# MoaD family protein (Vulcanisaeta): nanobody substitutions at the strand-edge site

The binder covers a surface where an exposed strand carries alternating charged and greasy side chains, flanked by a small loop and by residues from two helices. The target is a MoaD family protein from Vulcanisaeta, and the sequence used may be one domain of it. Proteins of this family are small and share the ubiquitin-like fold. The binder is a nanobody (VHH). Both the structures and the binding outcomes on this page are computational estimates drawn from predicted interfaces; none has been measured.

Target sequence: MRIKVKFFGDLYELVGAFRIELETPNGLSIRDLIDLISHTFNPKFAEAVLDGDGRLRGEYVVLVNGKAIEWLNGLATKLNDNDEVVFLPPAEGG

Starting nanobody: QVQLVESGGGLVQAGGSLRLSCAASGRTFIIHGIGWFRQAQGKEREFVATINFRFDKTYYTNSVKGRFTISRDDATNTVYLQMNSLKPEDTAIYYCAALDYILIGGEYTEEKYDYWGQGTQVTVSS

This is the structural model for those sequences.
């Protein structure tokens, strides 16, 4: 399936682009997508968005088609073909 | 925002070589890949070659593998298509096209490319 992903702030700097488009296995979760991006672009990506227990750091927001994953299944949220995922870093003071 | 200008087209005998250039200008920092497409008279525009800037990976349609080479010069924002061992069936209008995102996997079809040049004619005589 095809997935579109957008990155902002420090995450843009880690990936090197505002936007990517990936071919992925069917049924990929957000957690799986984070691992795929880290493996493909920069291993520091997962370190930035996940804590030591593998949970999303509280200051980051992940949207699937404009809806925060907290309103879905969190990191276990399954993606569909042509979904758009947005990774938003914290609003930063320094 | 981004402008692309092709050059280097012309008339060449079969077995000859040409080097096409695609010069990018404007907001070139948003460009993550440049490719070449061609359209022969009476046919649909087809993919020829592309280069992914992030990974420096190149991709070619089967009919040009081993004969065409795509390369990039970052200093001049220019992508080249070196075309060797040209055949009459390579006769077409050649277009360069650019992506403002990183594309991984799938097909390199014309709707994936956001910015287009006006084309340059390549004619290969028998």
């Amino acid at each position: 399936m095809r997935i579109k992903v957008k990155f902002f702030g420090d995450l843009y700097e880690l990936v090197g682009a505002f936007r990517i488009e990936l071919e992925t296995p069917n049924g990929l979760s957000i957690r799986d997508l984070i691992d795929l991006i880290s493996h493909t672009f920069n291993p520091k990506f997962a370190e930035a968005v996940l804590d030591g227990d593998g949970r999303l750091r509280g200051e980051y927001v992940v949207l699937v088609n404009g809806k925060a994953i907290e309103w879905l299944n969190g990191l276990a949220t399954k993606l569909n073909d042509n979904d758009e995922v947005v990774f938003l870093p914290p609003a930063e003071g320094g | 925002q981004v402008q692309l200008v092709e050059s280097g087209g012309g008339l060449v005998q079969a077995g000859g070589s040409l080097r096409l250039s695609c010069a990018a200008s404007g907001r070139t920092f948003i460009i993550h890949g440049i490719g070449w497409f061609r359209q022969a008279q009476g046919k649909e525009r087809e993919f020829v070659a592309t280069i992914n800037f992030r990974f420096d990976k190149t991709y070619y349609t089967n009919s040009v593998k081993g004969r065409f080479t795509i390369s990039r010069d970052d200093a001049t924002n220019t992508v080249y298509l070196q075309m060797n061992s040209l055949k009459p069936e390579d006769t077409a209008i050649y277009y360069c096209a650019a992506l403002d995102y990183i594309l991984i996997g799938g097909e390199y079809t014309e709707e994936k490319y956001d910015y287009w040049g006006q084309g340059t004619q390549v004619t290969v005589s028998s």

Numbering runs sequentially along each chain, so nanobody positions do not follow an antibody scheme. On the target, the strand residues are R19, I20, E21, L22 and E23, with R2 on a strand close by. A17 sits in the loop, and F41 lies on a helix. In the starting model the binder's CDR3 does most of the work. I102 and I104 pair backbone to backbone with the target strand and place their side chains against I20, L22 and F41. D100 and D114 form salt bridges with the target's R19, and K112 forms one with E21, though K112 also lies near the like-charged R2. From CDR2, R54 and F55 cover F41, and from CDR1, H32 rests on A17. In each trial below, the parent is the best design so far.

Trial 1. The thing to know about R54D + Y101I is that it is predicted to weaken the interaction with the target. In the parent, R54 in CDR2 packs against the target's F41 and its side chain hydrogen bonds to that residue's backbone. D54 keeps no steady contact, and neighboring F55 loses its packing on F41 too. In CDR3, I101 still packs on R19 and E21 and adds I20. The likely cost is therefore at position 54, where a shorter side chain of opposite charge replaces arginine, but the pair was not separated. The parent is unchanged.

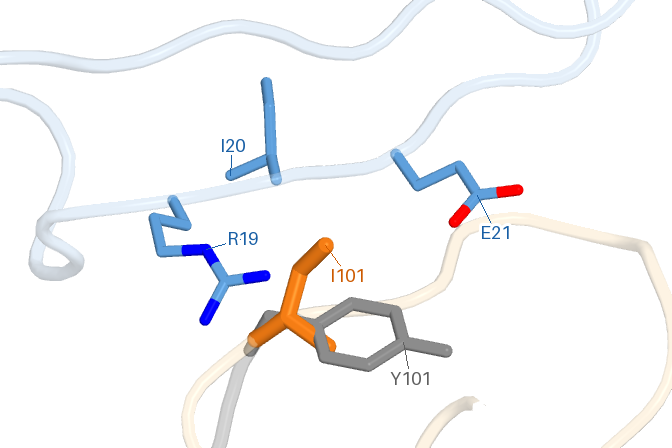
Close-up of Y101I, with the old side chain in gray, the new one in orange and the target's R19, I20 and E21 in blue. Dashes in these pictures mark polar contacts in a single prediction; the text follows the consensus of the predictions, so the two can differ.

Trial 2. The F55I + G106R variant of the binder is predicted to engage the target far less strongly than the parent does. F55, in CDR2, lies on the target's F41; I55 makes no steady contact there. In CDR3, G106 only grazes R2 and E23, while R106 gains a backbone hydrogen bond to E23. Against that gain, the backbone hydrogen bonds from I104 and G105 to R2 disappear. Placing arginine beside the target's R2 brings two positive charges together, which may contribute, as may the lost aromatic ring at 55. The parent stays as it was.

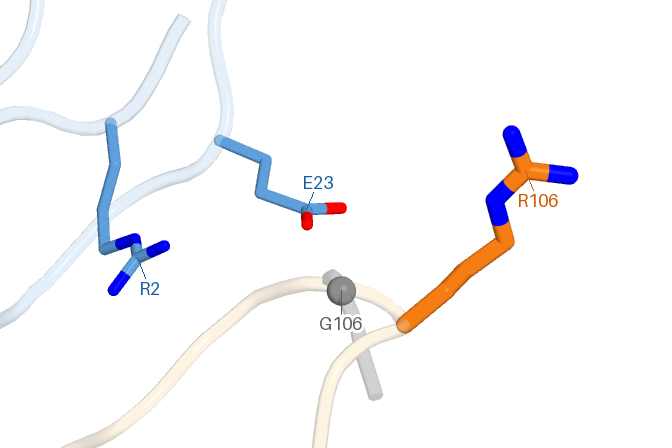
Close-up of G106R near the target's R2 and E23.

Trial 3. Given D100E + G106D + T109N, the variant is expected to surpass the parent in binding the target. All three positions are in CDR3. D100 has a salt bridge with the target's R19, whereas E100 makes only slight contact with it. D106 brings a negative charge near the target's E21, and N109, like T109, has no steady contact. Elsewhere D114 loses its salt bridge with R19, while K112 gains packing on E21. On balance these contacts do not explain the improvement, and no single substitution can be credited. The new parent carries E100, D106 and N109.

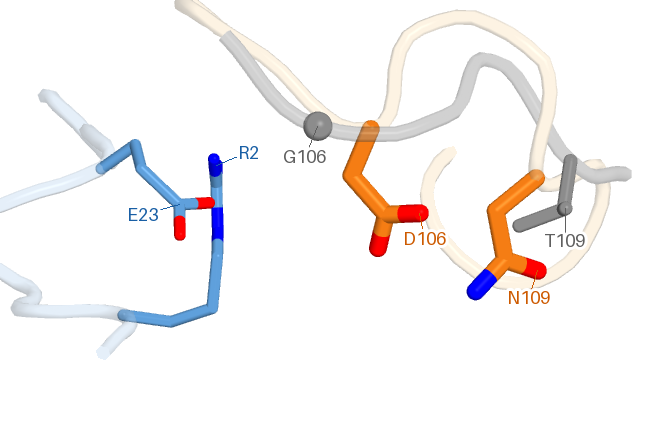
Close-up of G106D and T109N near the target's R2 and E23.

Trial 4. Judged against the parent, Y101W + G105V + D106N is predicted to confer greatly diminished binding to the target. In the parent, Y101 packs on R19, I20 and E21 of the target strand, G105 gives a backbone hydrogen bond to R2, and D106 sits near the like-charged E21. The variant's placement on the target is not modelled with confidence, so no new contacts can be read. Tryptophan is bulkier than tyrosine and valine far bulkier than glycine, so crowding in CDR3 is a plausible cause. The parent is kept.

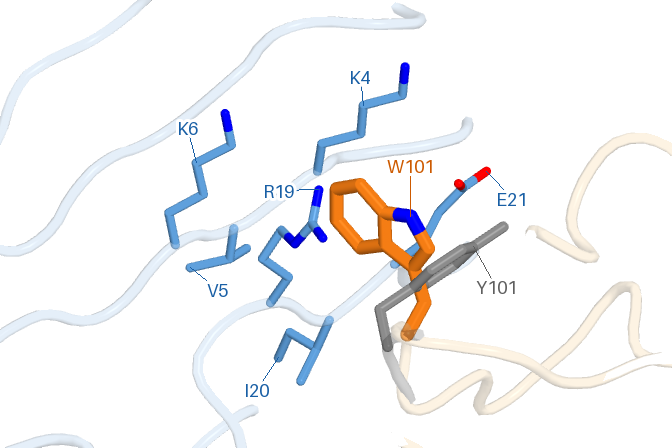
Close-up of Y101W beside the target's K4, V5, K6, R19, I20 and E21.

Trial 5. The thing to know about H32S + Y101N + I104N is that it is predicted to weaken the interaction with the target severely. H32, in CDR1, packs on A17, and Y101 packs on R19, I20 and E21. I104 pairs its backbone with the strand at E21 and E23, hydrogen bonds to R2 through its backbone, and buries its side chain against L22 and F41. The model finds no reliable position for the triple variant. A likely contributor is polar asparagine in the greasy spot held by I104, although three contact residues change together. The parent does not move.

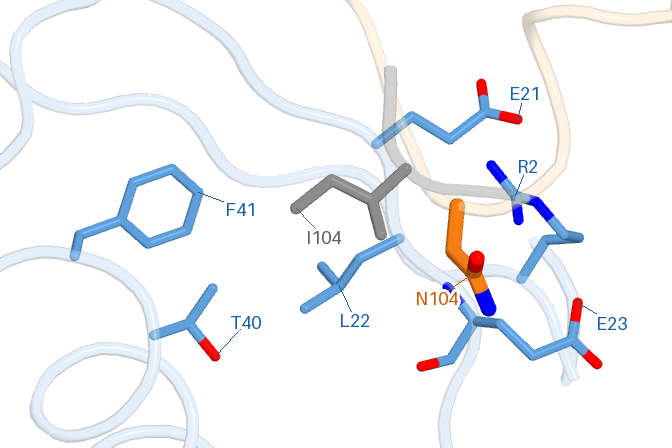
I104N laid onto the earlier design's pose, with the target's R2, E21, L22, E23, T40 and F41.

Trial 6. The E100D + I104G + G105V variant of the binder is predicted to engage the target far less strongly than the parent does. E100D restores the starting residue, which faces R19. I104G removes the side chain that covers the target's L22 and F41, and G105V adds one where the parent has only a backbone hydrogen bond to R2. The complex is again modelled without confidence. Losing the greasy side chain at 104 is a reasonable suspect, but the trial cannot separate it from the valine next door. The parent carries on.

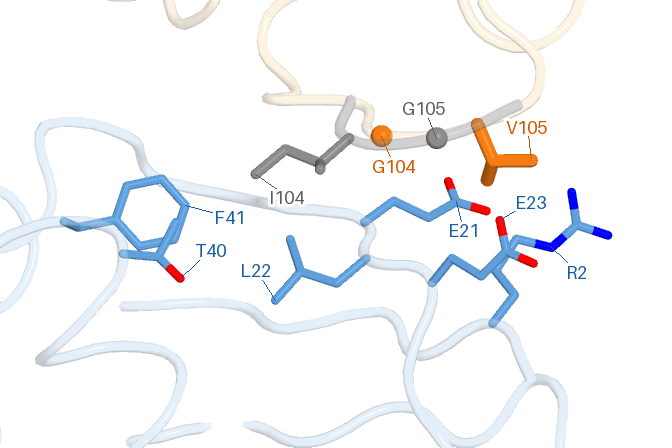
Close-up of I104G and G105V near the target's R2, E21, L22, E23, T40 and F41.

Trial 7. Given I30E + E110A, the variant is expected to surpass the parent in binding the target. I30 is in CDR1 and E110 in CDR3, and neither has a steady contact with the target before the change. Nor do E30 and A110 afterwards. The contacts therefore offer no reason for the gain, and the two substitutions cannot be told apart. Both join the parent, which now has E30 and A110 as well as E100, D106 and N109.

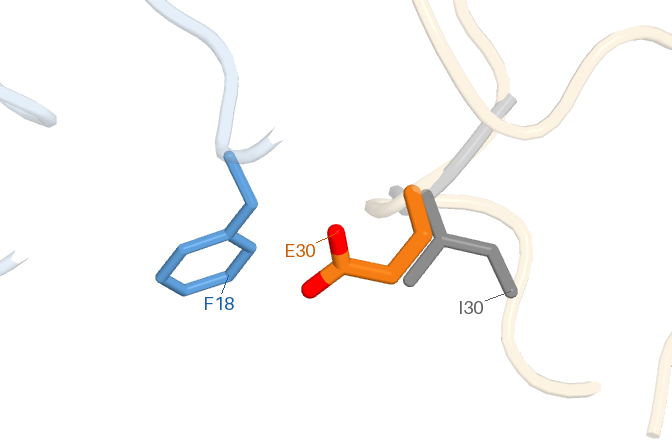
Close-up of I30E near the target's F18.

Trial 8. Judged against the parent, I104K + G105A is predicted to confer greatly diminished binding to the target. I104 packs on L22 and F41, pairs its backbone with E21 and hydrogen bonds to R2 through its backbone; G105 also reaches R2 with its backbone. No trustworthy arrangement of the variant emerges. Lysine would bring a positive charge into a greasy pocket and close to the target's R2, which probably hurts. Alanine is a small change from glycine, but its share is unknown. The parent is retained.

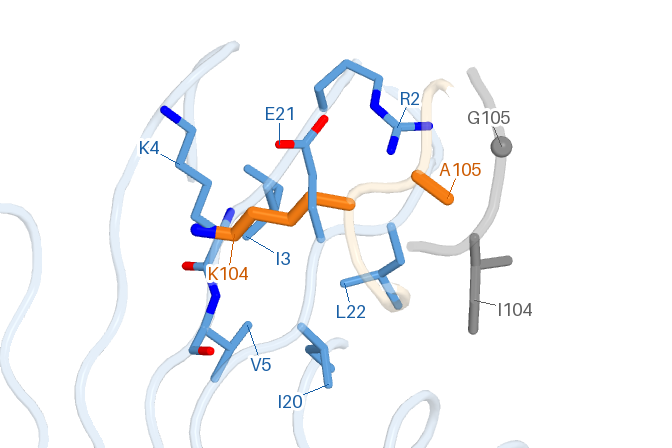
I104K and G105A laid onto the earlier design's pose, with the target's R2, I3, K4, V5, I20, E21 and L22.

Trial 9. The thing to know about E30D + L103N + D114I is that it is predicted to weaken the interaction with the target by a wide margin. E30 has no steady contact in the parent, L103 in CDR3 packs on E21, and D114 lightly touches R19. The variant's interface cannot be modelled with confidence. D114I replaces a negative charge facing the target's positive R19 with a greasy side chain, and this is a likely part of the loss. The polar swap at 103 may matter as well. The parent remains.

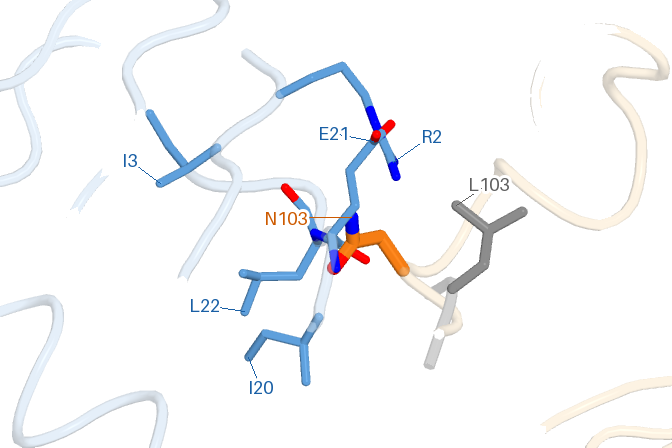
L103N laid onto the earlier design's pose, with the target's R2, I3, I20, E21 and L22.

Trial 10. The F55A + L103F + G105H variant of the binder is predicted to engage the target far less strongly than the parent does. F55 covers F41, L103 packs on E21, and G105 offers its backbone to R2. With all three changed, the modelled complex has no dependable pose. Alanine is too small to replace the aromatic cover over F41, which may explain part of the result, while phenylalanine and histidine both add bulk within CDR3. The parent is not replaced.

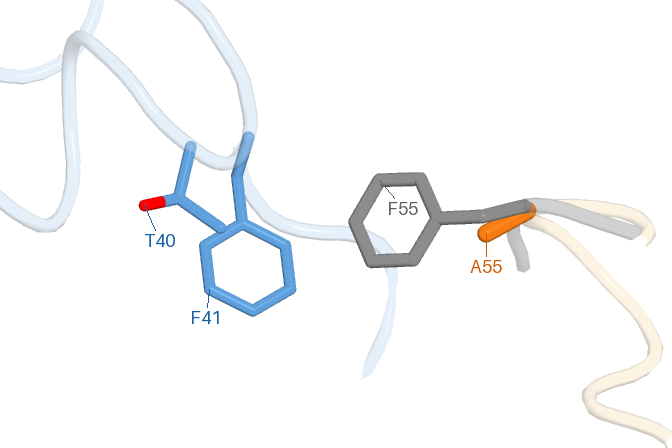
F55A laid onto the earlier design's pose, with the target's T40 and F41.

Trial 11. Given F29L + I102L, the variant is expected to fall short of the parent in binding the target. F29, in CDR1, has no steady contact, and neither does L29. L102 keeps everything I102 had in CDR3: packing on A17, I20 and F41, and backbone pairing with R19 and E21. Two hydrogen bonds even appear, from E30 to Y12 and from the backbone of E100 to R19. However, R54 loses its hydrogen bond to the backbone of F41, and Y101 loses its packing on I20. Those losses may outweigh the gains. The parent holds.

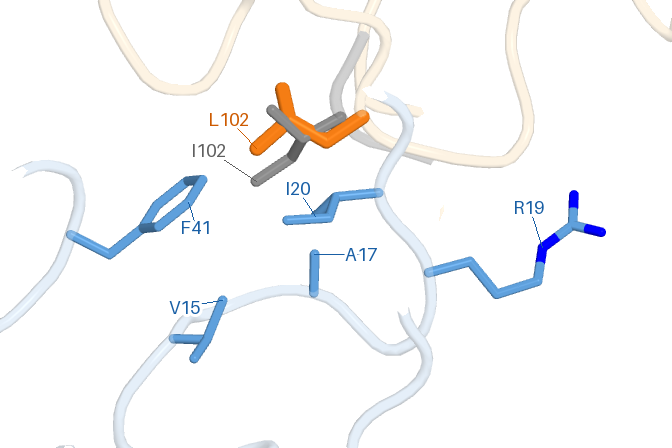
Close-up of I102L near the target's V15, A17, R19, I20 and F41.

Trial 12. Judged against the parent, I34S + D114E is predicted to confer essentially no change in binding to the target. Position 34, in CDR1, has no steady contact with either residue. In CDR3, D114 barely reaches R19, whereas E114 forms a salt bridge with it, probably because glutamate is longer. That visible gain brings no predicted benefit here; a hidden cost from I34S is possible, but the contacts do not show one. Neither substitution is carried forward.

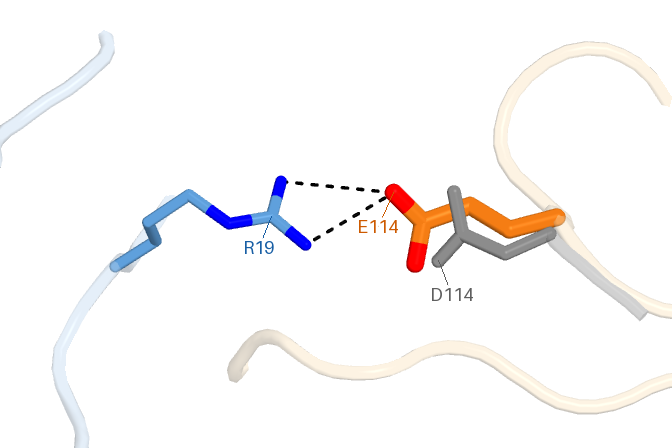
Close-up of D114E, made together with I34S, facing the target's R19.

Trial 13. The thing to know about F55H + K112G is that it is predicted to weaken the interaction with the target drastically. F55 packs on F41. K112, in CDR3, forms a salt bridge with E21 and packs on it, despite having the like charge of R2 nearby. The model cannot place the variant securely. Glycine has no side chain with which to answer the negative charge of E21, a probable cost, and histidine is a more polar cover for F41. The two effects stay entangled, and the parent stands.

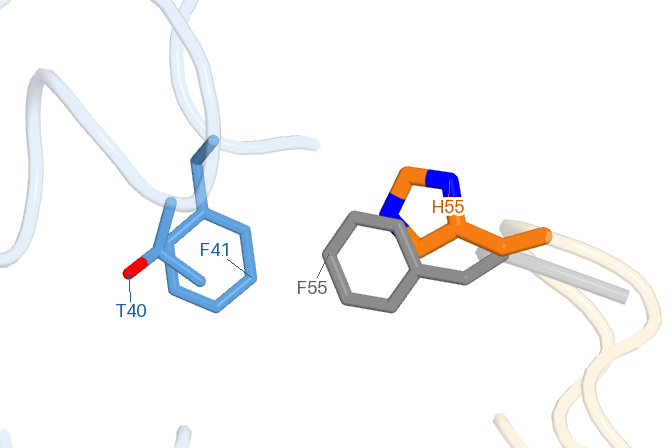
F55H laid onto the earlier design's pose, with the target's T40 and F41.

Trial 14. The F29S + D114E variant of the binder is predicted to engage the target more strongly than the parent does. S29 has no steady contact, just like F29, but E114 makes the salt bridge with R19. E30 now hydrogen bonds to the target's Y12, and the backbone of E100 hydrogen bonds to R19. The added polar contacts plausibly help. D114E came without a gain beside I34S, so it does not account for the result by itself. The new parent adds S29 and E114 to E30, E100, D106, N109 and A110.

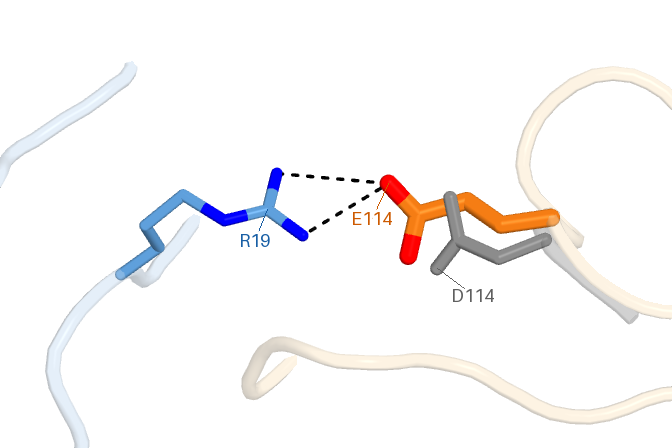
Close-up of D114E, made together with F29S, facing the target's R19.

Trial 15. Given Y101R + E114W, the variant is expected to fall far short of the parent in binding the target. Y101 packs on R19, I20 and E21, and E114 holds R19 in a salt bridge. After the change, no confident complex is modelled. Both substitutions bear on the target's R19: one brings a positive charge near it, and the other removes the negative charge that pairs with it. Electrostatic mismatch is thus a sensible inference, shared between the two. The parent is unaltered.

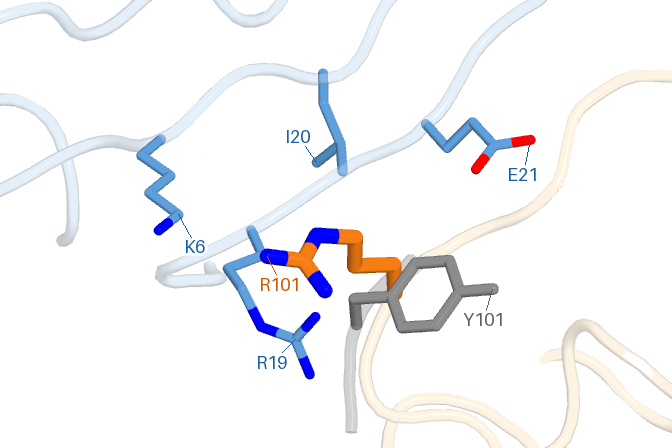
Y101R laid onto the earlier design's pose, with the target's K6, R19, I20 and E21.

Trial 16. Judged against the parent, E30D + E100D + E111D is predicted to confer diminished binding to the target. E30 hydrogen bonds to Y12 and packs on Y12 and F18; D30 has only a faint contact with F18. D100 gains a salt bridge with R19 in place of E100's backbone hydrogen bond, and position 111 has no steady contact either way. Aspartate is one carbon shorter than glutamate, so the lost reach at position 30 is the likeliest cost. The parent keeps its three glutamates.

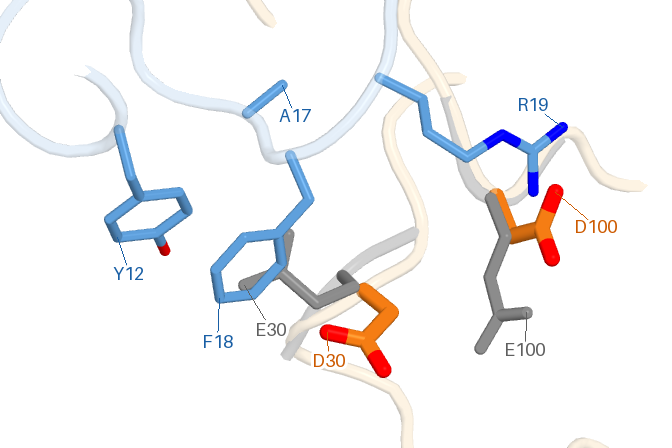
Close-up of E30D and E100D near the target's Y12, A17, F18 and R19.

Trial 17. The thing to know about F55S + Y101W is that it is predicted to weaken the interaction with the target heavily. F55 now packs on both T40 and F41, and Y101 on R19, I20 and E21. The variant yields no secure model of the complex. Serine is small and polar, a poor substitute for an aromatic ring over F41, which probably accounts for some of the loss. Y101W also accompanied a large predicted loss in trial 4, though with different partners. The parent is left in place.

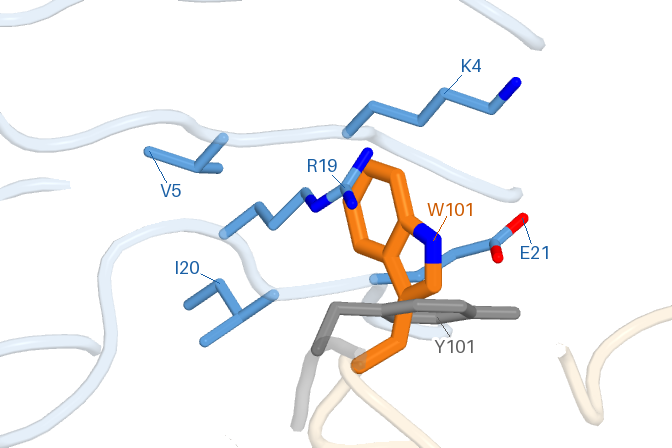
Close-up of Y101W near the target's K4, V5, R19, I20 and E21.

Trial 18. The R54F + D106E variant of the binder is predicted to engage the target far less strongly than the parent does. R54 hydrogen bonds through its side chain to the backbones of V15 and F41 and packs on F41. F54 packs on V15, G16 and F41 but cannot make those hydrogen bonds, a likely reason for the loss. E106 gains a salt bridge with R2 while staying near the like-charged E21, and E30 loses its packing on F18. The new salt bridge evidently does not compensate. The parent is preserved.

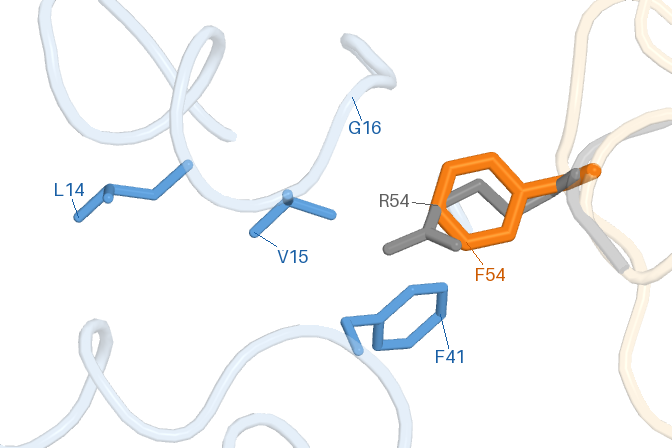
Close-up of R54F near the target's L14, V15, G16 and F41.

Trial 19. Given I104L + E114D, the variant is expected to equal the parent, or nearly so, in binding the target. L104 retains all of I104's contacts: packing on L22 and F41, backbone pairing with E21 and the backbone hydrogen bond to R2. D114 drops back from a salt bridge to a light touch on R19. Leucine matches isoleucine in size and greasiness, which probably explains why position 104 tolerates it. Neither substitution is adopted.

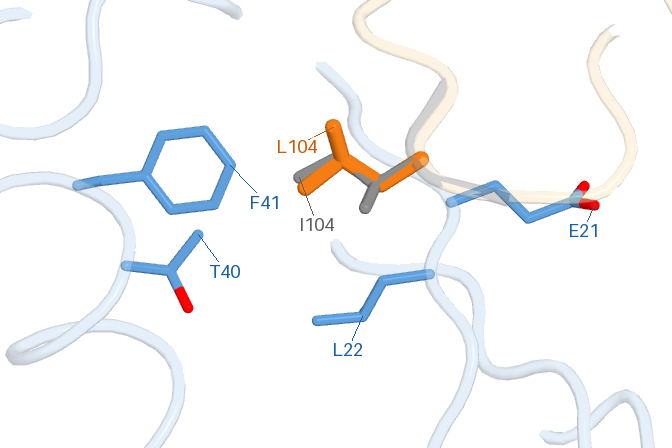
Close-up of I104L near the target's E21, L22, T40 and F41.

The best design overall is the parent set in trial 14. It differs from the start by F29S, I30E, D100E, G106D, T109N, E110A and D114E, and it is predicted to bind far better than the starting nanobody.

Final nanobody: QVQLVESGGGLVQAGGSLRLSCAASGRTSEIHGIGWFRQAQGKEREFVATINFRFDKTYYTNSVKGRFTISRDDATNTVYLQMNSLKPEDTAIYYCAALEYILIGDEYNAEKYEYWGQGTQVTVSS

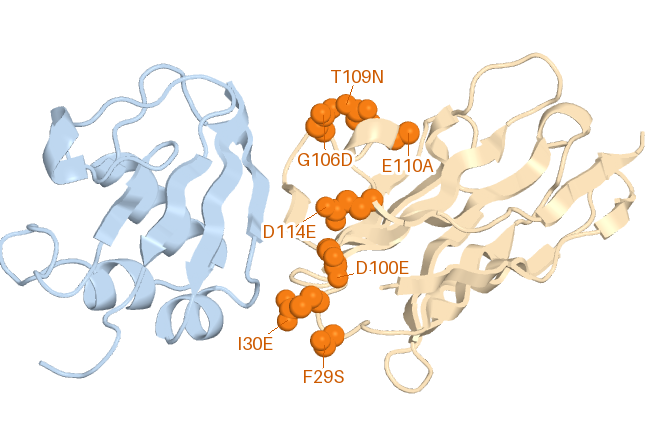
The whole final complex, with the target in pale blue, the binder in pale orange and the side chains that differ from the start as orange spheres.

What this target wants from a binder, as far as these predictions go, is a CDR3 that lies along its exposed strand, with greasy and charged side chains in the right places. Positions 102 and 104 supply backbone pairing and greasy cover for I20, L22 and F41. At 104, leucine appears to serve as well as isoleucine, while variants with asparagine, glycine or lysine all fare far worse, each alongside other changes.

Around F41, the predictions favor keeping F55 aromatic and R54 able to hydrogen bond. Isoleucine, alanine, histidine and serine at 55 all accompany large losses, and neither aspartate nor phenylalanine at 54 keeps arginine's hydrogen bonds. Y101 is also best left alone: isoleucine, asparagine, arginine and tryptophan each appear only in weaker variants, though never by themselves.

Charge should answer charge. The target's R19 favors an acid at 114, where glutamate reaches better than aspartate, although that salt bridge alone does not guarantee a gain. E21 favors keeping K112. At position 30, glutamate can reach Y12, and shortening it looks costly. Glycine at 105 seems worth preserving, since valine, alanine and histidine there all coincide with large losses, again never in isolation.

The rest is less certain. The substitutions at 29, 100, 106, 109 and 110 arrived in improved combinations, but the contacts do not show which of them matter. They are better treated as a set that works together in the model than as separate rules.